Target, a DUF2653 family protein: MSLTVLSMDEIINAICLHMAERKGVQATDVQVELSWEEDTGYTAEVWTQGRSQYIVESNIIEAILRYLHTEYNIRAYREDVRLELDEEITAVVHG

Starting nanobody (VHH): QLQLVESGGGLVQPGGSLRLSCEASGFTVRSYTMGWYRQAPGKQRELVAFITRFGRTEYADSVKGRFTISRDNAKNTVYLQMNSLRPEDTAIYYCAKVDPIKAGRPADDYTYWGKGTPVTVSS

Predicted structure:
Amino acid sequence: MSLTVLSMDEIINAICLHMAERKGVQATDVQVELSWEEDTGYTAEVWTQGRSQYIVESNIIEAILRYLHTEYNIRAYREDVRLELDEEITAVVHG
Amino acid sequence: QLQLVESGGGLVQPGGSLRLSCEASGFTVRSYTMGWYRQAPGKQRELVAFITRFGRTEYADSVKGRFTISRDNAKNTVYLQMNSLRPEDTAIYYCAKVDPIKAGRPADDYTYWGKGTPVTVSS
């Protein structure tokens, strides 16, 4: 069991890379606003090609898992990832 | 100059208790995820417990219900209360500061270790 922490900037990078691959665009063409709301929980608004869409926590975790695997060769499971809000949104990953 | 100084280890009989302390300097423990790791002779270092900036705690399955991690922000200190100790808990215990990772360096570069405090559980 190991421990990895992602800052908000790294989570945004993970989402950008994930969405860029799915949409066939460059990661620099993707804008992401990560947020937390009491009623909706963790969500991200993602802008690509002049349109926006919302993704929910499960999609954010999927992006994080892919990012950890591709960029760090870290293999983690969905149950190993926890998003937290203190001063900013972060992810704590064990596994 | 970041320092983590562990203390409180020693020799204890099975079923006994110890409280480990990790006094930090050069940073504020409240601001980082802090963990306790251990390494038994001939084995790889393993995560035992951690406490996040939010105060959420998690434990390795082998120690759940027996160990408790906590922190005292005023003393800049992290604790590991170890109860119902077993011979397999024998190890050197390390306090760790875990920084958020950044691209361009291996993830292991963002974990900072103390020198460790030995714990021996034996009759």

The site includes the target's N-terminal strand (L3 to L6), strand residues R82, E84, V92 and H94, an acidic loop (D86, E87), and helix residues E10 and Y72. The nanobody's CDR3 lies along the N-terminal strand, CDR2 covers V92 and the acidic residues, and CDR1 reaches both areas.

Numbering is sequential along each chain. All changes are in the binder, and each step is compared with the parent, meaning the best design so far. Both the structures and the differences in binding are computed, not measured.

P100→V + I101→P in CDR3 produces much looser predicted binding than the parent. In the parent, P100 rests on target V5 and S7, while I101 contacts target T4, L6 and Y72 and forms a backbone hydrogen bond with V5. The variant has no reliable pose. Proline lacks a backbone NH and could disrupt that strand pairing, but the two changes cannot be separated here.

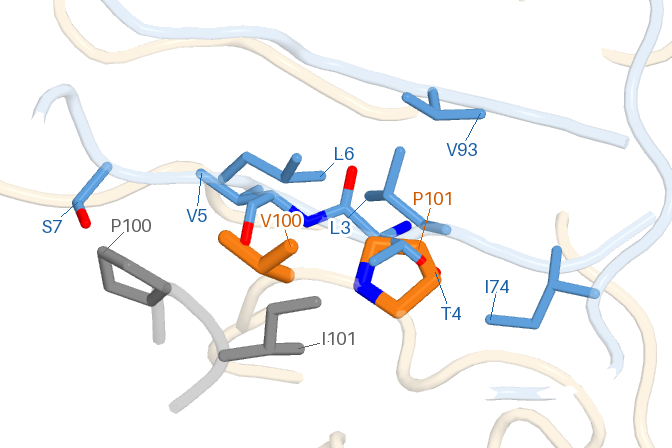
P100→V + I101→P overlaid on the parent's pose beside target L3 to S7, with old side chains gray, new ones orange and target residues blue. These views use one predicted model apiece and draw its polar contacts as dashes; the text counts only contacts that most of the models share.

Incorporating T33→L + T52→R is predicted to reduce affinity sharply. The parent's T33, in CDR1, touches target L3 and V5, and its T52, in CDR2, sits against target V92 and hydrogen-bonds to E84. The variant cannot be placed with confidence, perhaps because one or both larger side chains crowd the interface.

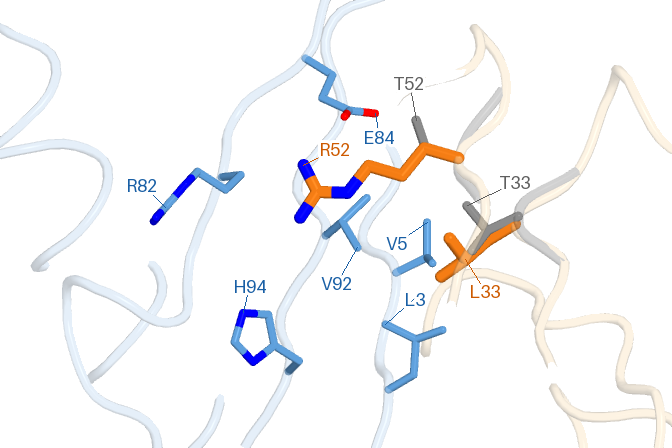
T33→L + T52→R on the parent's pose, near target L3, V5, E84 and V92.

T33→V + R105→V strengthens modelled binding, and both are carried forward. V33 keeps target V5 but gives up L3, which framework L47 now contacts, and binder V98 loses target V5. Position 105 only grazes target Y72 before and after. Swapping a hydroxyl for a methyl at 33 plausibly suits this nonpolar patch, though neither change is tested alone.

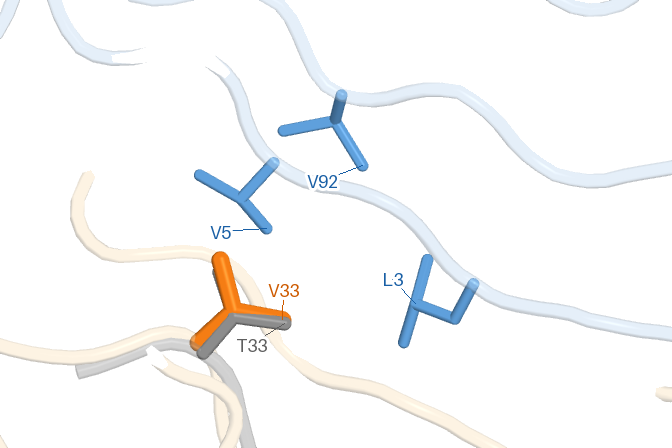
T33→V with target L3, V5 and V92.

Carrying P100→W + K102→V, the binder is expected to bind far worse than the parent. These positions had supplied packing on target V5 and S7 and a backbone hydrogen bond to target Y72. No dependable pose emerges. Tryptophan may be too bulky beside the strand, but the valine could also contribute.

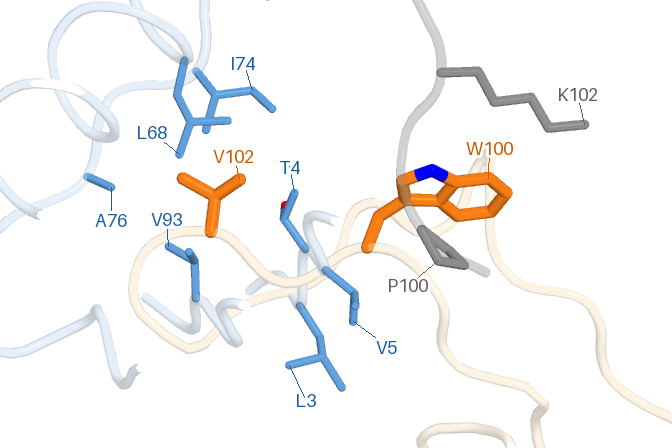
P100→W + K102→V on the parent's pose, with target L3, T4, V5, L68 and I74.

T52→N gives much looser computed binding. Threonine offers a hydroxyl to target E84 and a methyl suited to V92. Asparagine is polar too, but has a different reach and no methyl, so it probably cannot do both jobs. Its own contacts are unknown because the pose is uncertain.

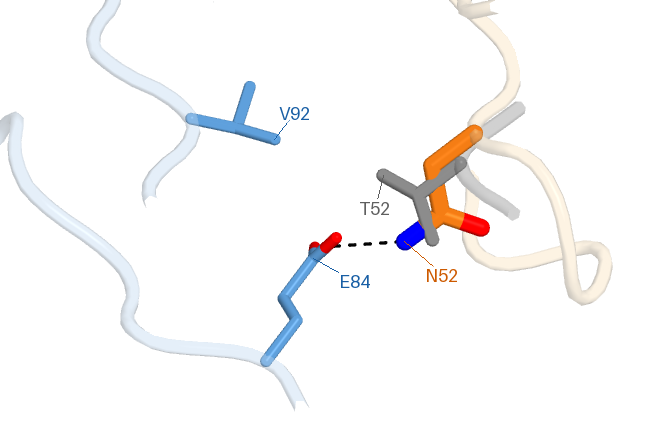
T52→N with target E84 and V92.

Incorporating K102→T is expected to reduce affinity. The backbone hydrogen bond to target Y72 disappears, and T102 only brushes target E10 and Y72. Binder F54 also loses contact with target E84. A β-branched residue may disturb the local shape of CDR3.

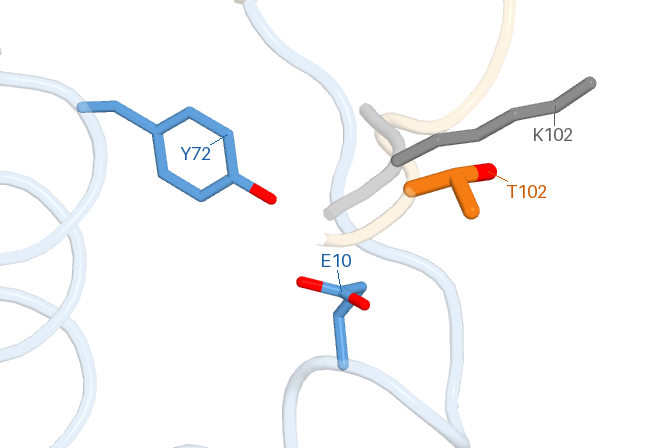
K102→T with target E10 and Y72.

A103→P strengthens predicted binding and joins the parent. Alanine's backbone hydrogen bond to target Y72 gives way to proline packing against target E10. The ring may also stiffen CDR3 in a useful shape, which together with the new contact could outweigh the lost bond.

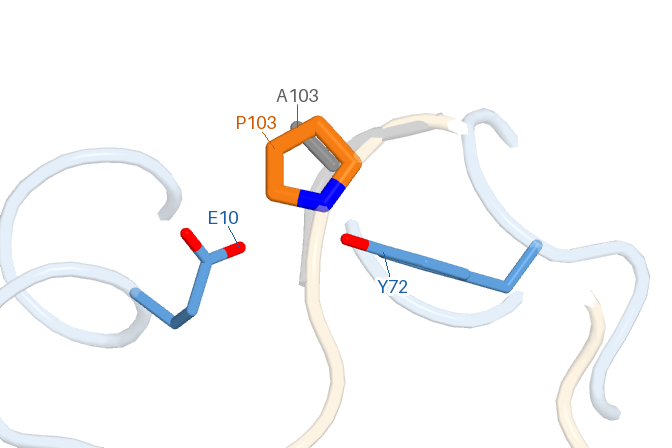
A103→P with target E10 and Y72.

Carrying F54→V in CDR2, the binder is modelled to bind better, and this becomes the parent. Phenylalanine touched target E84, whereas valine touches both E84 and D86, although binder R53 loses a hydrogen bond to the D86 backbone. A compact side chain seems to fit this acidic edge better than a large ring.

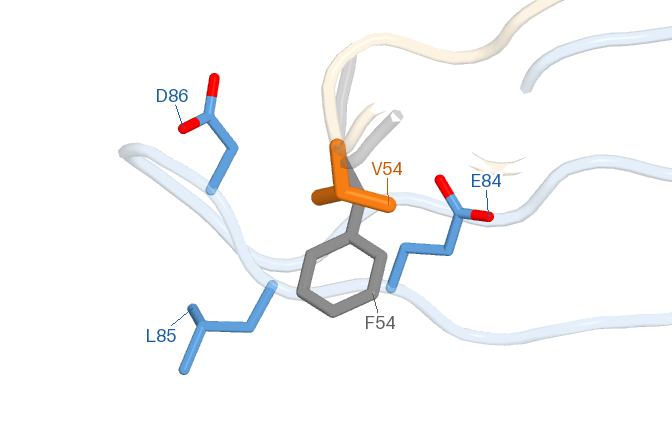
F54→V with target E84, L85 and D86.

F50→I produces far looser predicted binding. The parent's ring, in CDR2, spans target L3, V92 and H94, and with isoleucine there is no trustworthy pose. A branched chain may be a poor substitute for that flat surface.

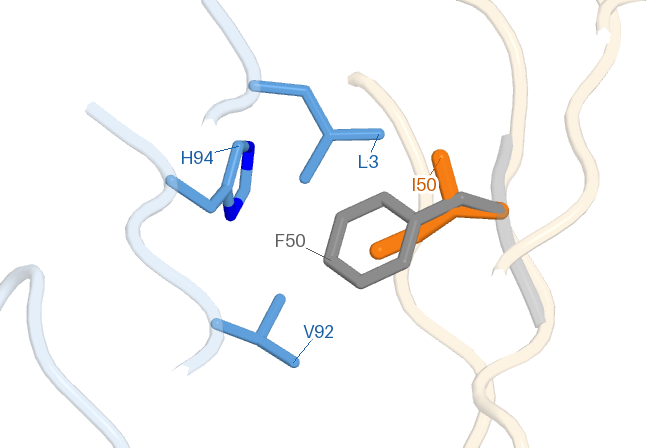
F50→I on the parent's pose, with target L3, V92 and H94.

Incorporating F50→L is also predicted to cut affinity steeply, again without a reliable pose. Moving the branch point outward does not help, which suggests that hydrophobicity alone is not enough for target L3, V92 and H94.

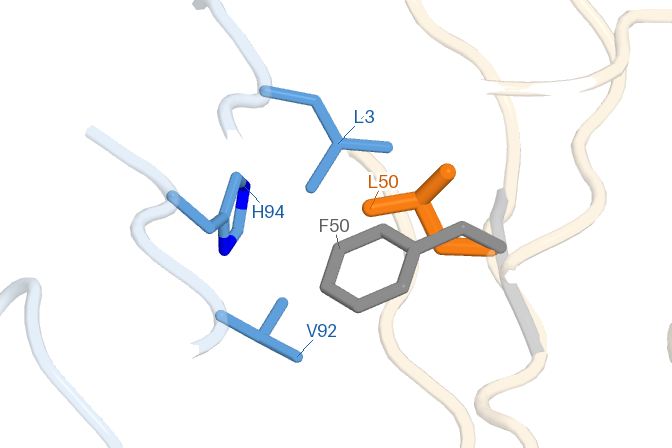
F50→L on the parent's pose, with target L3, V92 and H94.

P100→T + I101→M greatly weakens computed binding. Both positions keep their partners, M101 adds target L68, and binder V33 regains target L3, so the contacts do not explain the drop. Greater loop and side-chain flexibility is one possibility.

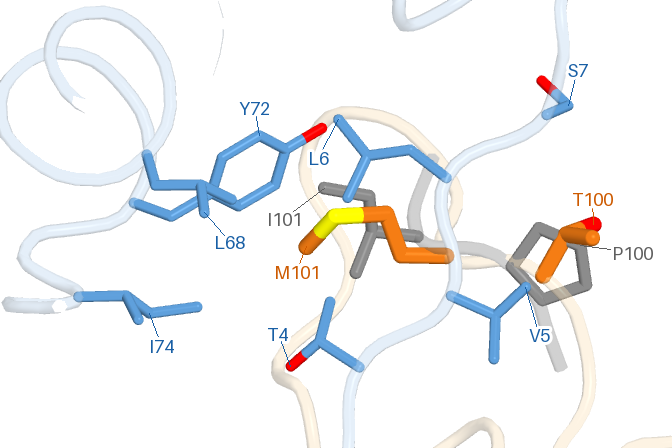
P100→T + I101→M with target T4 to S7, L68 and Y72.

With I101→F, the binder is expected to bind worse than the parent. The ring keeps isoleucine's contacts and adds target I74, and binder P103 gains target Y72. However, binder P100 comes away from target V5 and S7, so the extra bulk appears to displace its neighbor.

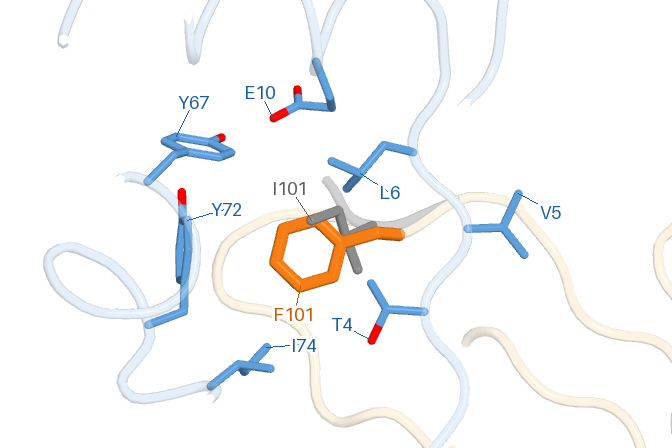
I101→F with target T4, V5, L6, Y72 and I74.

F50→S gives looser modelled binding, though the loss is smaller than with isoleucine or leucine. Serine still touches target L3 and now hydrogen-bonds to H94, but no longer packs against V92 or H94. That polar bond, unavailable to the aliphatic side chains, may partly offset the missing ring.

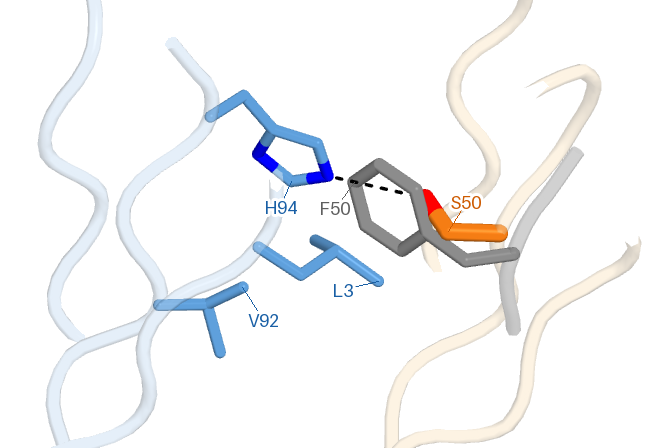
F50→S with target L3, V92 and H94.

Incorporating R53→K in CDR2 leaves predicted affinity about the same, so the parent keeps arginine. Lysine still lies against target D86 but lacks the salt bridges to D86 and E87. A positive charge near the acidic loop may be sufficient without that exact pairing.

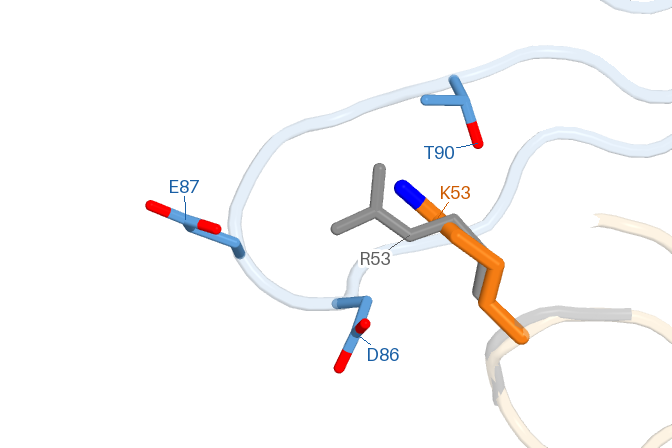
R53→K with target D86, E87 and T90.

P100→I weakens predicted binding. Isoleucine retains target V5 and S7, and binder I101 even gains backbone hydrogen bonding to target S7 and contact with E10. The contacts cannot account for the loss, which hints that proline's backbone constraint matters.

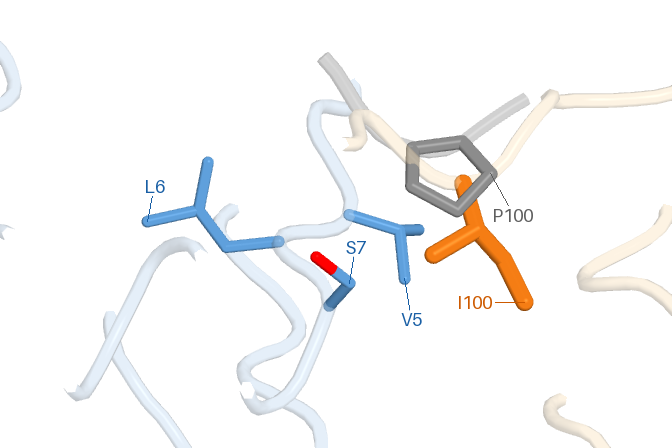
P100→I with target V5, L6 and S7.

Carrying V98→D + Y110→V in CDR3, the binder is computed to bind much worse. In the parent, V98 sits against target L3 and Y110 only skims target Y72. The variant has no credible pose. Placing a carboxylate beside leucine is a plausible cause, but this step does not isolate it.

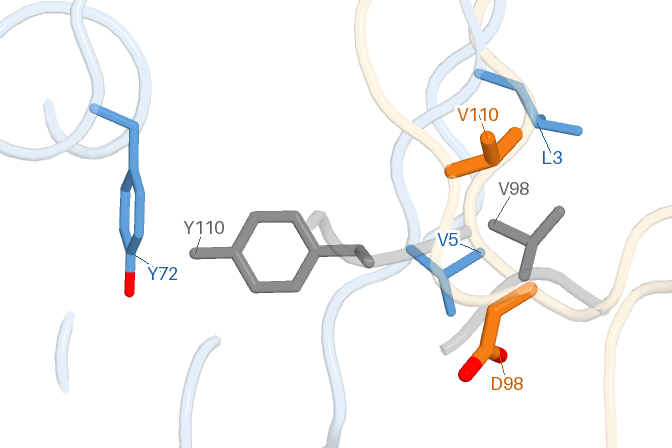
V98→D + Y110→V on the parent's pose, with target L3, V5 and Y72.

R53→L produces much looser predicted binding. The salt bridges to target D86 and E87 vanish, leucine finds no lasting contact, the binder shifts, and its P103 loses target E10. Set beside the tolerated lysine, this suggests that a long, positive side chain helps hold the pose.

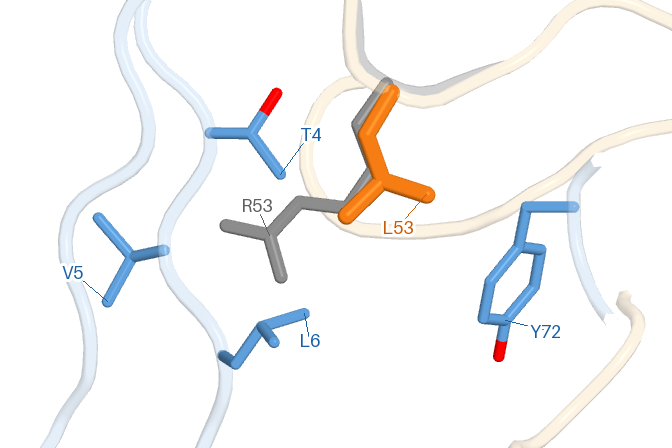
R53→L, with the parent overlaid on the new pose and target T4, V5, L6 and Y72 drawn.

The best design of the series carries T33→V + F54→V + A103→P + R105→V. Its modelled interface is confident, and it is predicted to bind far better than the start.

Final sequence: QLQLVESGGGLVQPGGSLRLSCEASGFTVRSYVMGWYRQAPGKQRELVAFITRVGRTEYADSVKGRFTISRDNAKNTVYLQMNSLRPEDTAIYYCAKVDPIKPGVPADDYTYWGKGTPVTVSS

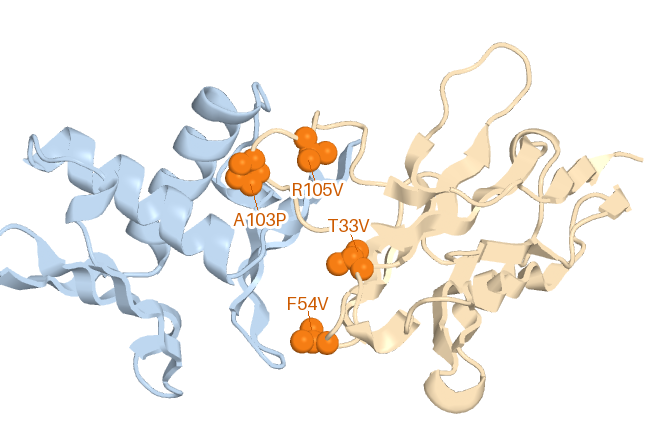
The final complex, with the target pale blue, the binder pale orange and side chains that differ from the start as orange spheres.

Along the target's N-terminal strand, the predictions favor proline at binder position 100 and isoleucine at 101, with its backbone paired to target V5. Nonpolar binder residues V33, L47 and V98 cover target L3 and V5, while binder K102 keeps its backbone bond to target Y72 and binder P103 meets target E10. The valines at 33 and 105 are supported only as a pair.

In CDR2, the predictions favor phenylalanine at 50, threonine at 52, a positive side chain at 53 and a compact valine at 54. Binder R30 and R56 form salt bridges to target D86 and E84 respectively, though neither is varied here. The changes to avoid, as modelled, are aliphatic replacements at 50 or 53 and asparagine at 52, and to a lesser degree serine at 50, isoleucine at 100, phenylalanine at 101 and threonine at 102.